Interviewer: The target is a YozE SAM-like domain-containing protein from an unclassified Phenylobacterium, possibly one domain of it: MALTFRAYIKEAVVTDTPTGGFIADAKQDPGLPEAACWAELRDYLKTRRVGRQAIRDALYAWREFEVARGPEA

The starting nanobody, numbered sequentially along its chain, is: EVQLVESGGGVVQPGGSLRLSCVASRITLSNYTMAWYRQTPGNQRDWLATILNKGTAAYADSVKGRFTVSRDNAKNTVYLQMNSLRPEDTALYYCRDLMHDYWGQGTLVTVSS

Folding the sequences together gives this model.
């Protein structure tokens, strides 16, 4: 059973951090892609015209997901 | 200060089972993604399983089908049920809070005839 990015976001707790802010926004985004890699998520976010800080926050959330998913995914 | 304490390790024969526990203090585990790792002498810690806040889990291929991770929020505890143990499962087993990078002290599992 492989973890998916949307499942990770669905279960993640929103913390009082910049990464938590991204997670809160992501939970409310019905268009959030089931991204297979960072590039897919990044490209989606660029189409949403988010700022550079939001892209950075998303990258940290993506890295947390990658650790949670494990090296074999 | 946060402490994670693993327990339940021991000596078992091949094919045997063990259940490891990871109890946390000073944090509520249900708010965190937790993981199990193991380490053999001279090697880095290997990822085994992750469990998300509400119980969705993922496993390394080497343990899939044999190990099951679970959580009991009322006891602030995460478990690793290990079945069909093999000699290569002999290792020091750690739990980890992925979000804050906290680790336990480890519990030793030895699988031998």
């Amino acid at each position: 059973m492989a973890l998916t990015f949307r499942a990770y976001i669905k279960e993640a707790v929103v913390t009082d951090t910049p990464t938590g802010g991204f997670i809160a926004d992501a939970k409310q985004d019905p268009g959030l892609p089931e991204a297979a890699c960072w590039a897919e998520l990044r490209d989606y976010l660029k189409t949403r015209r988010v700022g550079r800080q939001a892209i950075r926050d998303a990258l940290y959330a993506w890295r947390e997901f990658e650790v949670a998913r494990g090296p074999e995914a | 200060e946060v402490q994670l304490v693993e327990s339940g390790g021991g000596v078992v024969q091949p094919g045997g089972s063990l259940r490891l526990s990871c109890v946390a203090s000073r944090i509520t585990l249900s708010n965190y993604t937790m993981a199990w790792y193991r380490q053999t002498p001279g090697n880095q810690r290997d990822w085994l399983a992750t469990i998300l806040n509400k119980g969705t889990a993922a496993y390394a291929d080497s343990v899939k089908g044999r190990f099951t991770v679970s959580r009991d929020n009322a006891k602030n505890t995460v478990y690793l049920q290990m079945n069909s143990l093999r000699p290569e499962d002999t290792a020091l087993y750690y739990c980890r809070d992925l979000m804050h990078d906290y680790w336990g002290q480890g519990t030793l599992v030895t699988v031998s005839s």

Designer: Every structure and binding effect here is a computed prediction, not a measurement.

Interviewer: With serine in place of the binder's Thr50, in CDR2, is the mutant a stronger binder than the start?

Designer: Yes, it is predicted to be stronger, and becomes our reference. Both residues rest against target Ala68 and hydrogen-bond to its backbone. Serine keeps the hydroxyl and sheds a methyl group, which may ease a tight fit.

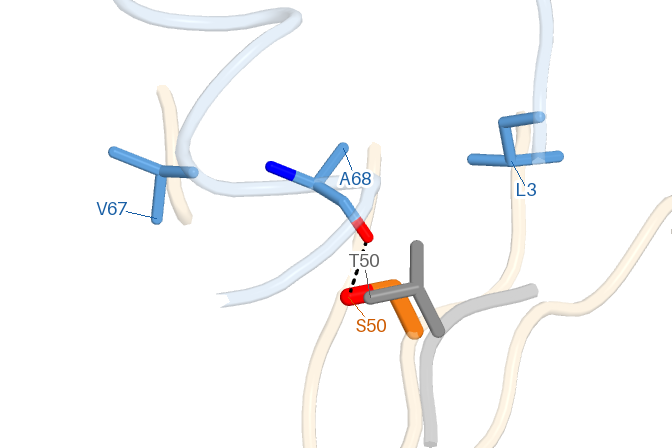
Serine in place of Thr50 near target Leu3, Val67 and Ala68, with the old side chain gray, the new one orange and target residues blue. In every panel, a dashed line is a polar contact in that particular model; the discussion ignores those that don't recur across predictions.

Interviewer: Are threonine in place of Asn31, glycine in place of Lys54 and isoleucine in place of Leu98 bad news for binding?

Designer: No, the prediction is neutral, so the reference stays. In CDR1, Thr31 settles against target Val13, which asparagine only grazes. Gly54 keeps the backbone hydrogen bond to target Glu11 but loses lysine's side-chain contact. In CDR3, Ile98 meets target Val67 and Ala68 as leucine does.

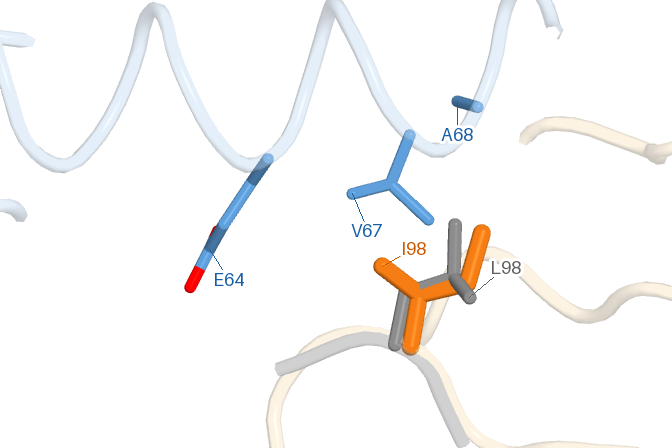
Isoleucine in place of Leu98 near target Glu64, Val67 and Ala68.

Interviewer: Do threonine in place of Asn31, isoleucine in place of Leu98 and serine in place of Met99 reduce the binder's hold?

Designer: No, the modelled hold becomes firmer, and all three enter the reference. Thr31 and Ile98 behave as before. Met99 lies against target Glu64 and bonds to it through its own backbone, whereas Ser99 offers a side-chain hydrogen bond. A hydroxyl plausibly suits that carboxylate better, though serine is never tried alone.

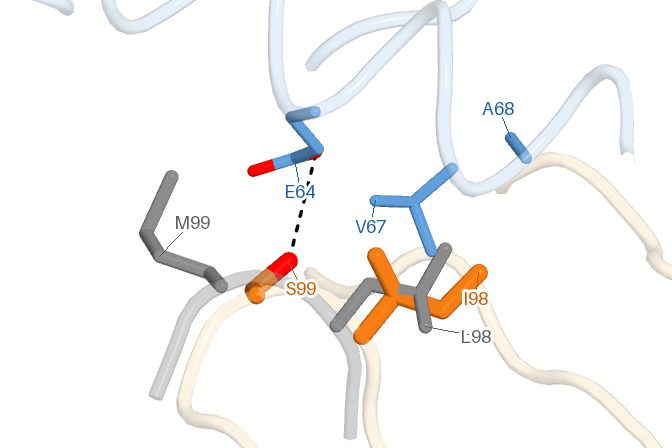
Isoleucine in place of Leu98 and serine in place of Met99 near target Glu64, Val67 and Ala68.

Interviewer: Do proline in place of Leu52, valine in place of Ala58 and tyrosine in place of Arg96 make the binder less effective?

Designer: Yes, far less effective by prediction, with no reliable docking, so we drop them. In the reference, Leu52 nestles against target Leu3, Tyr8 and Glu11. Ala58 only brushes target Leu3 and Ala68, and Arg96 target Val67. Losing leucine's hydrophobic reach could be costly, but the three effects are inseparable.

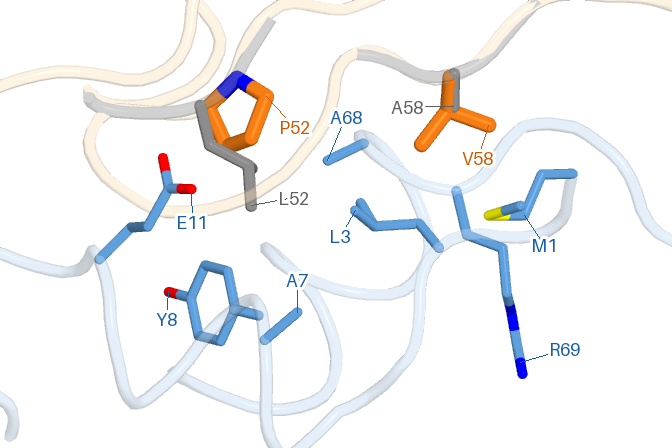
Proline in place of Leu52 and valine in place of Ala58, overlaid on the reference pose near target Leu3, Tyr8, Glu11 and Ala68.

Interviewer: True or false: with proline in place of Thr56, glycine in place of Arg96 and valine in place of Ile98, it binds less tightly.

Designer: True, far less tightly in the model, which finds no convincing pose. The reference stands. Thr56 bonds to target Glu11 through both backbone and side chain, and proline has neither an amide hydrogen nor a hydroxyl. Valine also offers target Val67 and Ala68 less surface, and glycine may loosen CDR3.

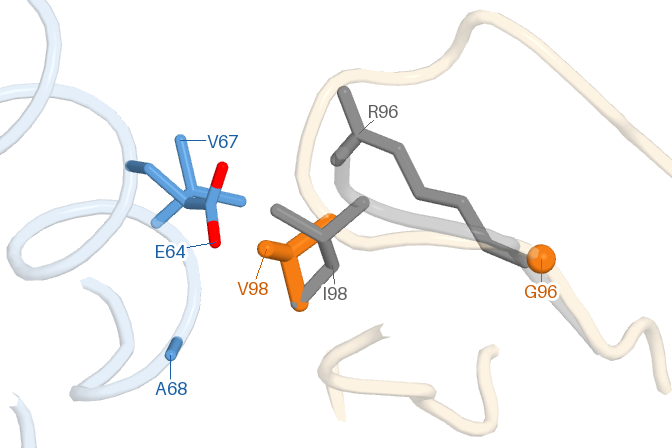
Valine in place of Ile98 and glycine in place of Arg96, overlaid on the reference pose near target Glu64, Val67 and Ala68.

Interviewer: Say what threonine in place of Ser50, proline in place of Asn53 and phenylalanine in place of Ser99 do to the interaction.

Designer: They greatly loosen the predicted interaction and are discarded. Thr50 keeps the bond to target Ala68, but Pro53 only skims target Glu11 and Val13, where asparagine presses on Glu11. Phe99 trades the hydrogen bond to target Glu64 for a nonpolar ring against that charge, probably a poor exchange.

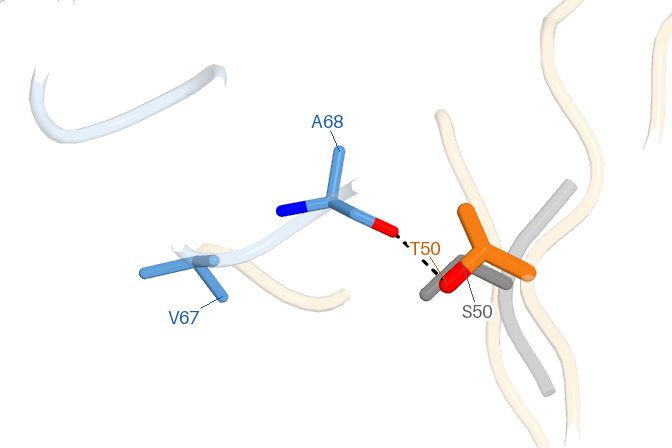
Threonine in place of Ser50 near target Val67 and Ala68.

Interviewer: With valine in place of Ser50, histidine in place of Leu52 and aspartate in place of Arg96, is the mutant stronger than the reference?

Designer: No, it is predicted to be far weaker, with no dependable pose, and is dropped. Valine lacks the hydroxyl for target Ala68, histidine brings polarity toward target Leu3 and Tyr8, and aspartate reverses a charge. Any could contribute.

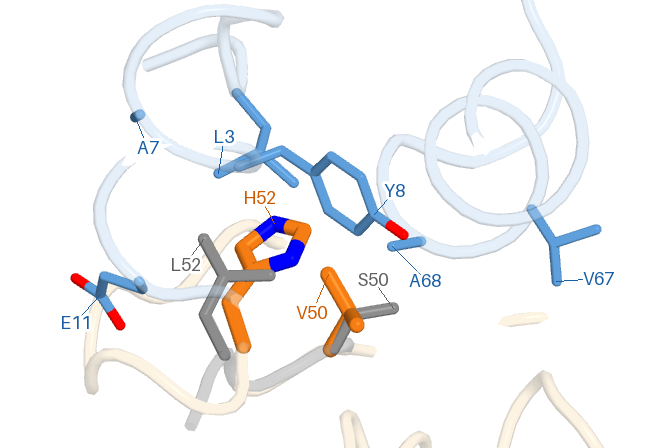
Histidine in place of Leu52 and valine in place of Ser50, overlaid on the reference pose near target Leu3, Tyr8, Glu11 and Ala68.

Interviewer: Is leucine in place of Ser50 bad news for binding?

Designer: Yes, predicted binding suffers badly and the docking becomes uncertain, so serine stays. Leucine is bulkier and cannot make serine's hydrogen bond to the target's Ala68 backbone. Together with serine's edge over threonine, this suggests a cramped spot that favors a small hydroxyl side chain.

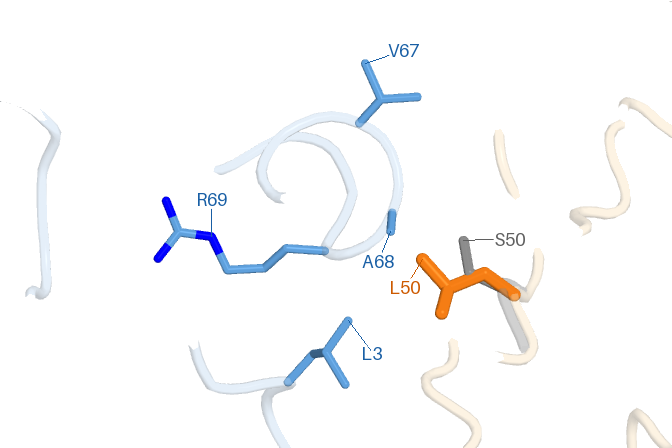
Leucine in place of Ser50, overlaid on the reference pose near target Leu3, Val67, Ala68 and Arg69.

Interviewer: Do glutamine in place of Gly55, serine in place of Thr56 and leucine in place of Arg96 reduce the hold?

Designer: Yes, the computed hold falls sharply, and we keep none. The contacts don't explain it. Gln55 and Ser56 preserve the bonds to target Glu11, Leu96 loses only a faint touch on target Val67, and new contacts appear with target Val13, Glu64 and Arg69. Perhaps Gly55 or Arg96 supports the binder's own shape.

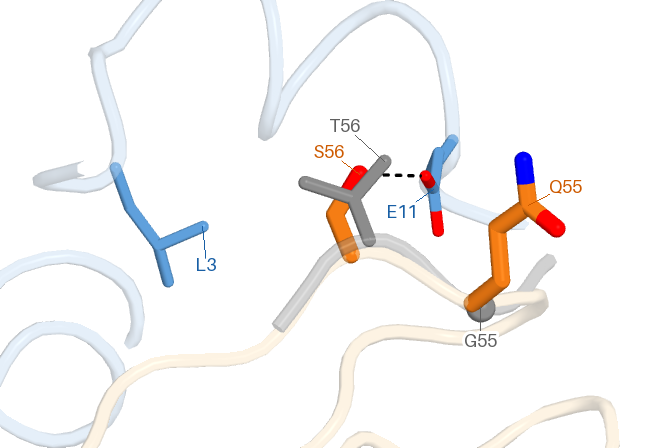
Serine in place of Thr56 and glutamine in place of Gly55 near target Leu3 and Glu11.

Interviewer: Does proline in place of Asn53 make the binder less effective?

Designer: No, it is predicted to be about equally effective, so asparagine stays. Proline keeps the contact with target Glu11 and adds target Val13. The loop apparently tolerates a rigid ring here, so proline alone is unlikely to explain the earlier loss alongside Thr50 and Phe99.

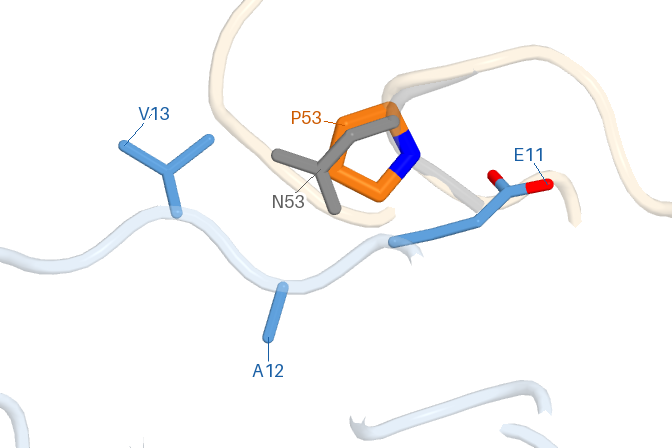
Proline in place of Asn53 near target Glu11, Ala12 and Val13.

Interviewer: True or false: with threonine in place of Ser50, proline in place of Asn53 and leucine in place of Ile98, it binds less tightly.

Designer: True, as modelled, so the reference holds. All three positions keep their target partners, but the binder's unchanged Ser99 loses its hydrogen bond to target Glu64. Subtle shape differences at 50 or 98 may shift how CDR3 sits.

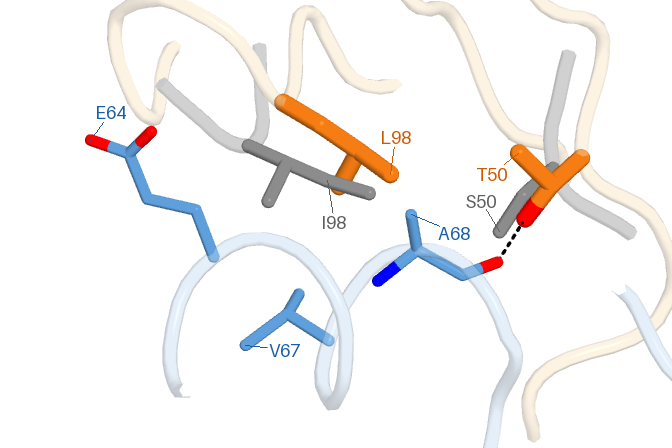
Leucine in place of Ile98 and threonine in place of Ser50 near target Glu64, Val67 and Ala68.

Interviewer: Say what arginine in place of Asn53 and asparagine in place of Lys54 do to the interaction.

Designer: They are predicted to loosen it greatly, leaving no trustworthy pose, and are dropped. Both original residues lie against target Glu11, and Lys54 adds a backbone bond. Arginine might seem a natural partner for glutamate, but this pair may disturb the loop that cradles it.

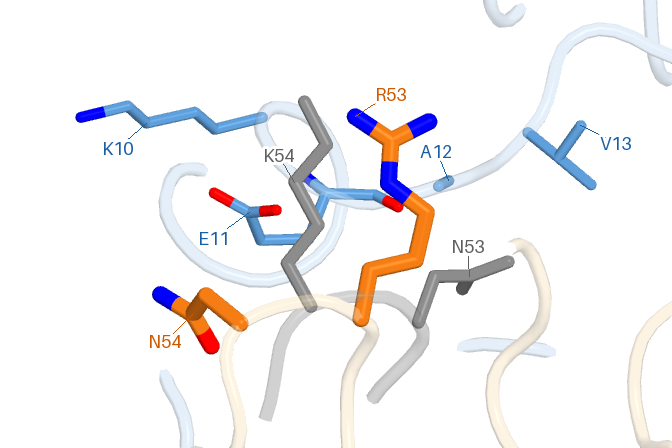
Arginine in place of Asn53 and asparagine in place of Lys54 near target Lys10, Glu11, Ala12 and Val13.

Interviewer: With arginine in place of Thr28 and alanine in place of Thr33, is the mutant stronger than the reference?

Designer: Yes, it is predicted to be stronger, and becomes the reference. Neither new CDR1 residue touches the target steadily. Position 28 has no steady contact beforehand either, while Thr33 brushes target Tyr8, Glu64 and Ala68. The binder's Ile98 now also reaches target Glu64. Alanine may make room, but neither change is isolated.

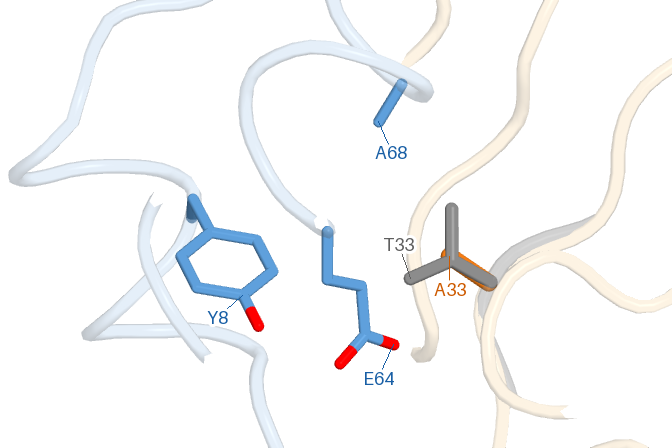
Alanine in place of Thr33 near target Tyr8, Glu64 and Ala68.

Interviewer: Are proline in place of Asn53 and glycine in place of Lys54 bad news for binding?

Designer: No, the prediction is neutral, and the reference stays. Pro53 meets target Glu11 and Val13, as asparagine now does. Gly54 loses lysine's side-chain contact but retains the backbone bond to Glu11, suggesting that lysine's charge is dispensable.

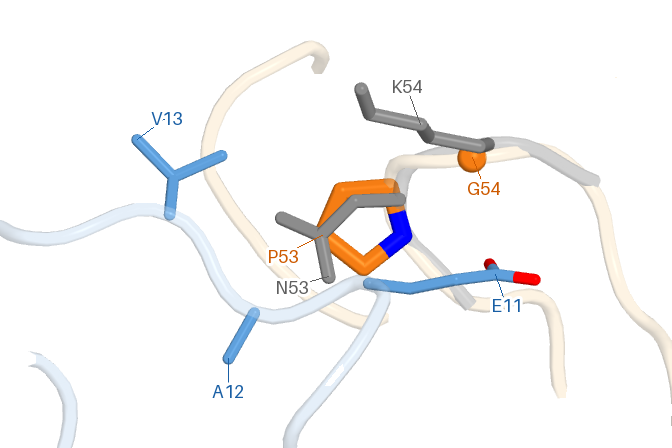
Proline in place of Asn53 and glycine in place of Lys54 near target Glu11, Ala12 and Val13.

Interviewer: Does threonine in place of His100 reduce the hold?

Designer: No, the modelled hold is about the same, so histidine stays. Neither residue at this CDR3 position steadily contacts the target. The binder's Thr31 slips off target Val13 at no evident cost.

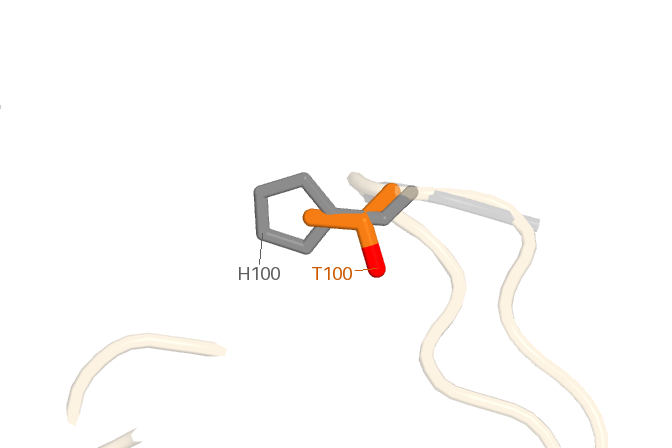
Threonine in place of His100, with no target residue close enough to draw.

Interviewer: Do aspartate in place of Thr31 and leucine in place of Ser50 make the binder less effective?

Designer: Yes, far less effective by prediction, without a settled pose, so both are dropped. Aspartate puts a charge where threonine meets the target's nonpolar Val13. But Leu50, unable to bond to target Ala68, causes a similar loss alone, so aspartate's share is unknown.

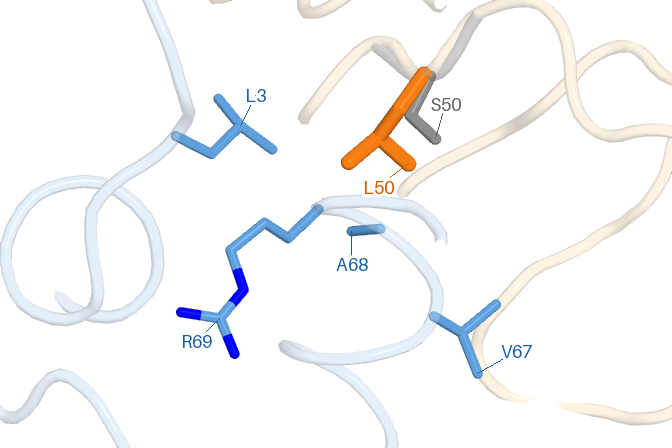
Leucine in place of Ser50, overlaid on the reference pose near target Leu3, Val67, Ala68 and Arg69.

Interviewer: True or false: with proline in place of Asn53, glycine in place of Lys54 and threonine in place of His100, it binds less tightly.

Designer: False; predicted binding is roughly equal, and the reference stays. Pro53 still meets target Glu11 and Val13, Gly54 keeps only its backbone bond to Glu11, and Thr100 stays clear of the target.

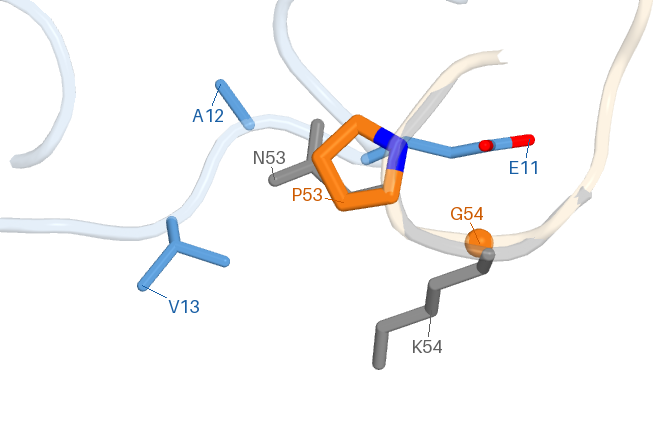
Proline in place of Asn53 and glycine in place of Lys54 near target Glu11, Ala12 and Val13.

Interviewer: Which design comes out best?

Designer: The one carrying Arg28, Thr31, Ala33, Ser50, Ile98 and Ser99, predicted with a confident pose to bind far better than the start: EVQLVESGGGVVQPGGSLRLSCVASRIRLSTYAMAWYRQTPGNQRDWLASILNKGTAAYADSVKGRFTVSRDNAKNTVYLQMNSLRPEDTALYYCRDISHDYWGQGTLVTVSS

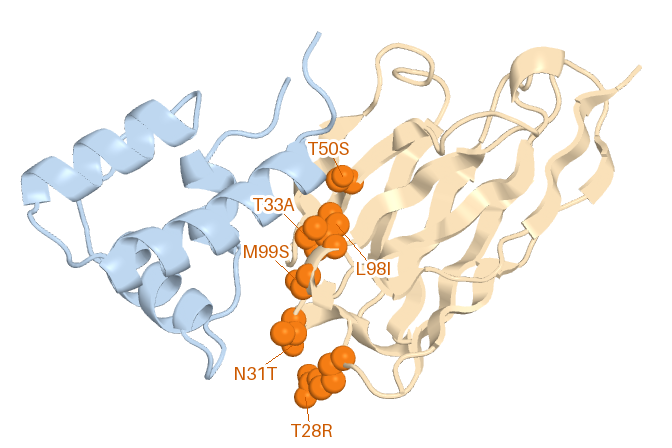
The whole final complex, with the target pale blue, the binder pale orange and side chains that differ from the start as orange spheres.

Interviewer: What does this target want from a binder?

Designer: The predictions favor a small hydroxyl side chain at binder position 50, best serine, bonding to the target's Ala68 backbone. Target Glu11 is held by the backbone of binder residues 54 to 56 and the Thr56 hydroxyl. The favored design sets Leu52 against target Leu3 and Tyr8, Ile98 against target Glu64, Val67 and Ala68, and Ser99 in a hydrogen bond with Glu64. Framework Trp47, never varied, covers target Arg69 to Pro71.

Binder positions 53, 54 and 100 tolerate proline, glycine and threonine respectively, without predicted gain. Avoid bulk at 50, and be wary of pairing Arg53 with Asn54 or putting an aromatic at 99. Every mutant replacing Leu52, Gly55, Thr56 or Arg96 fares far worse in prediction, though always with other changes, so keeping them is the cautious choice.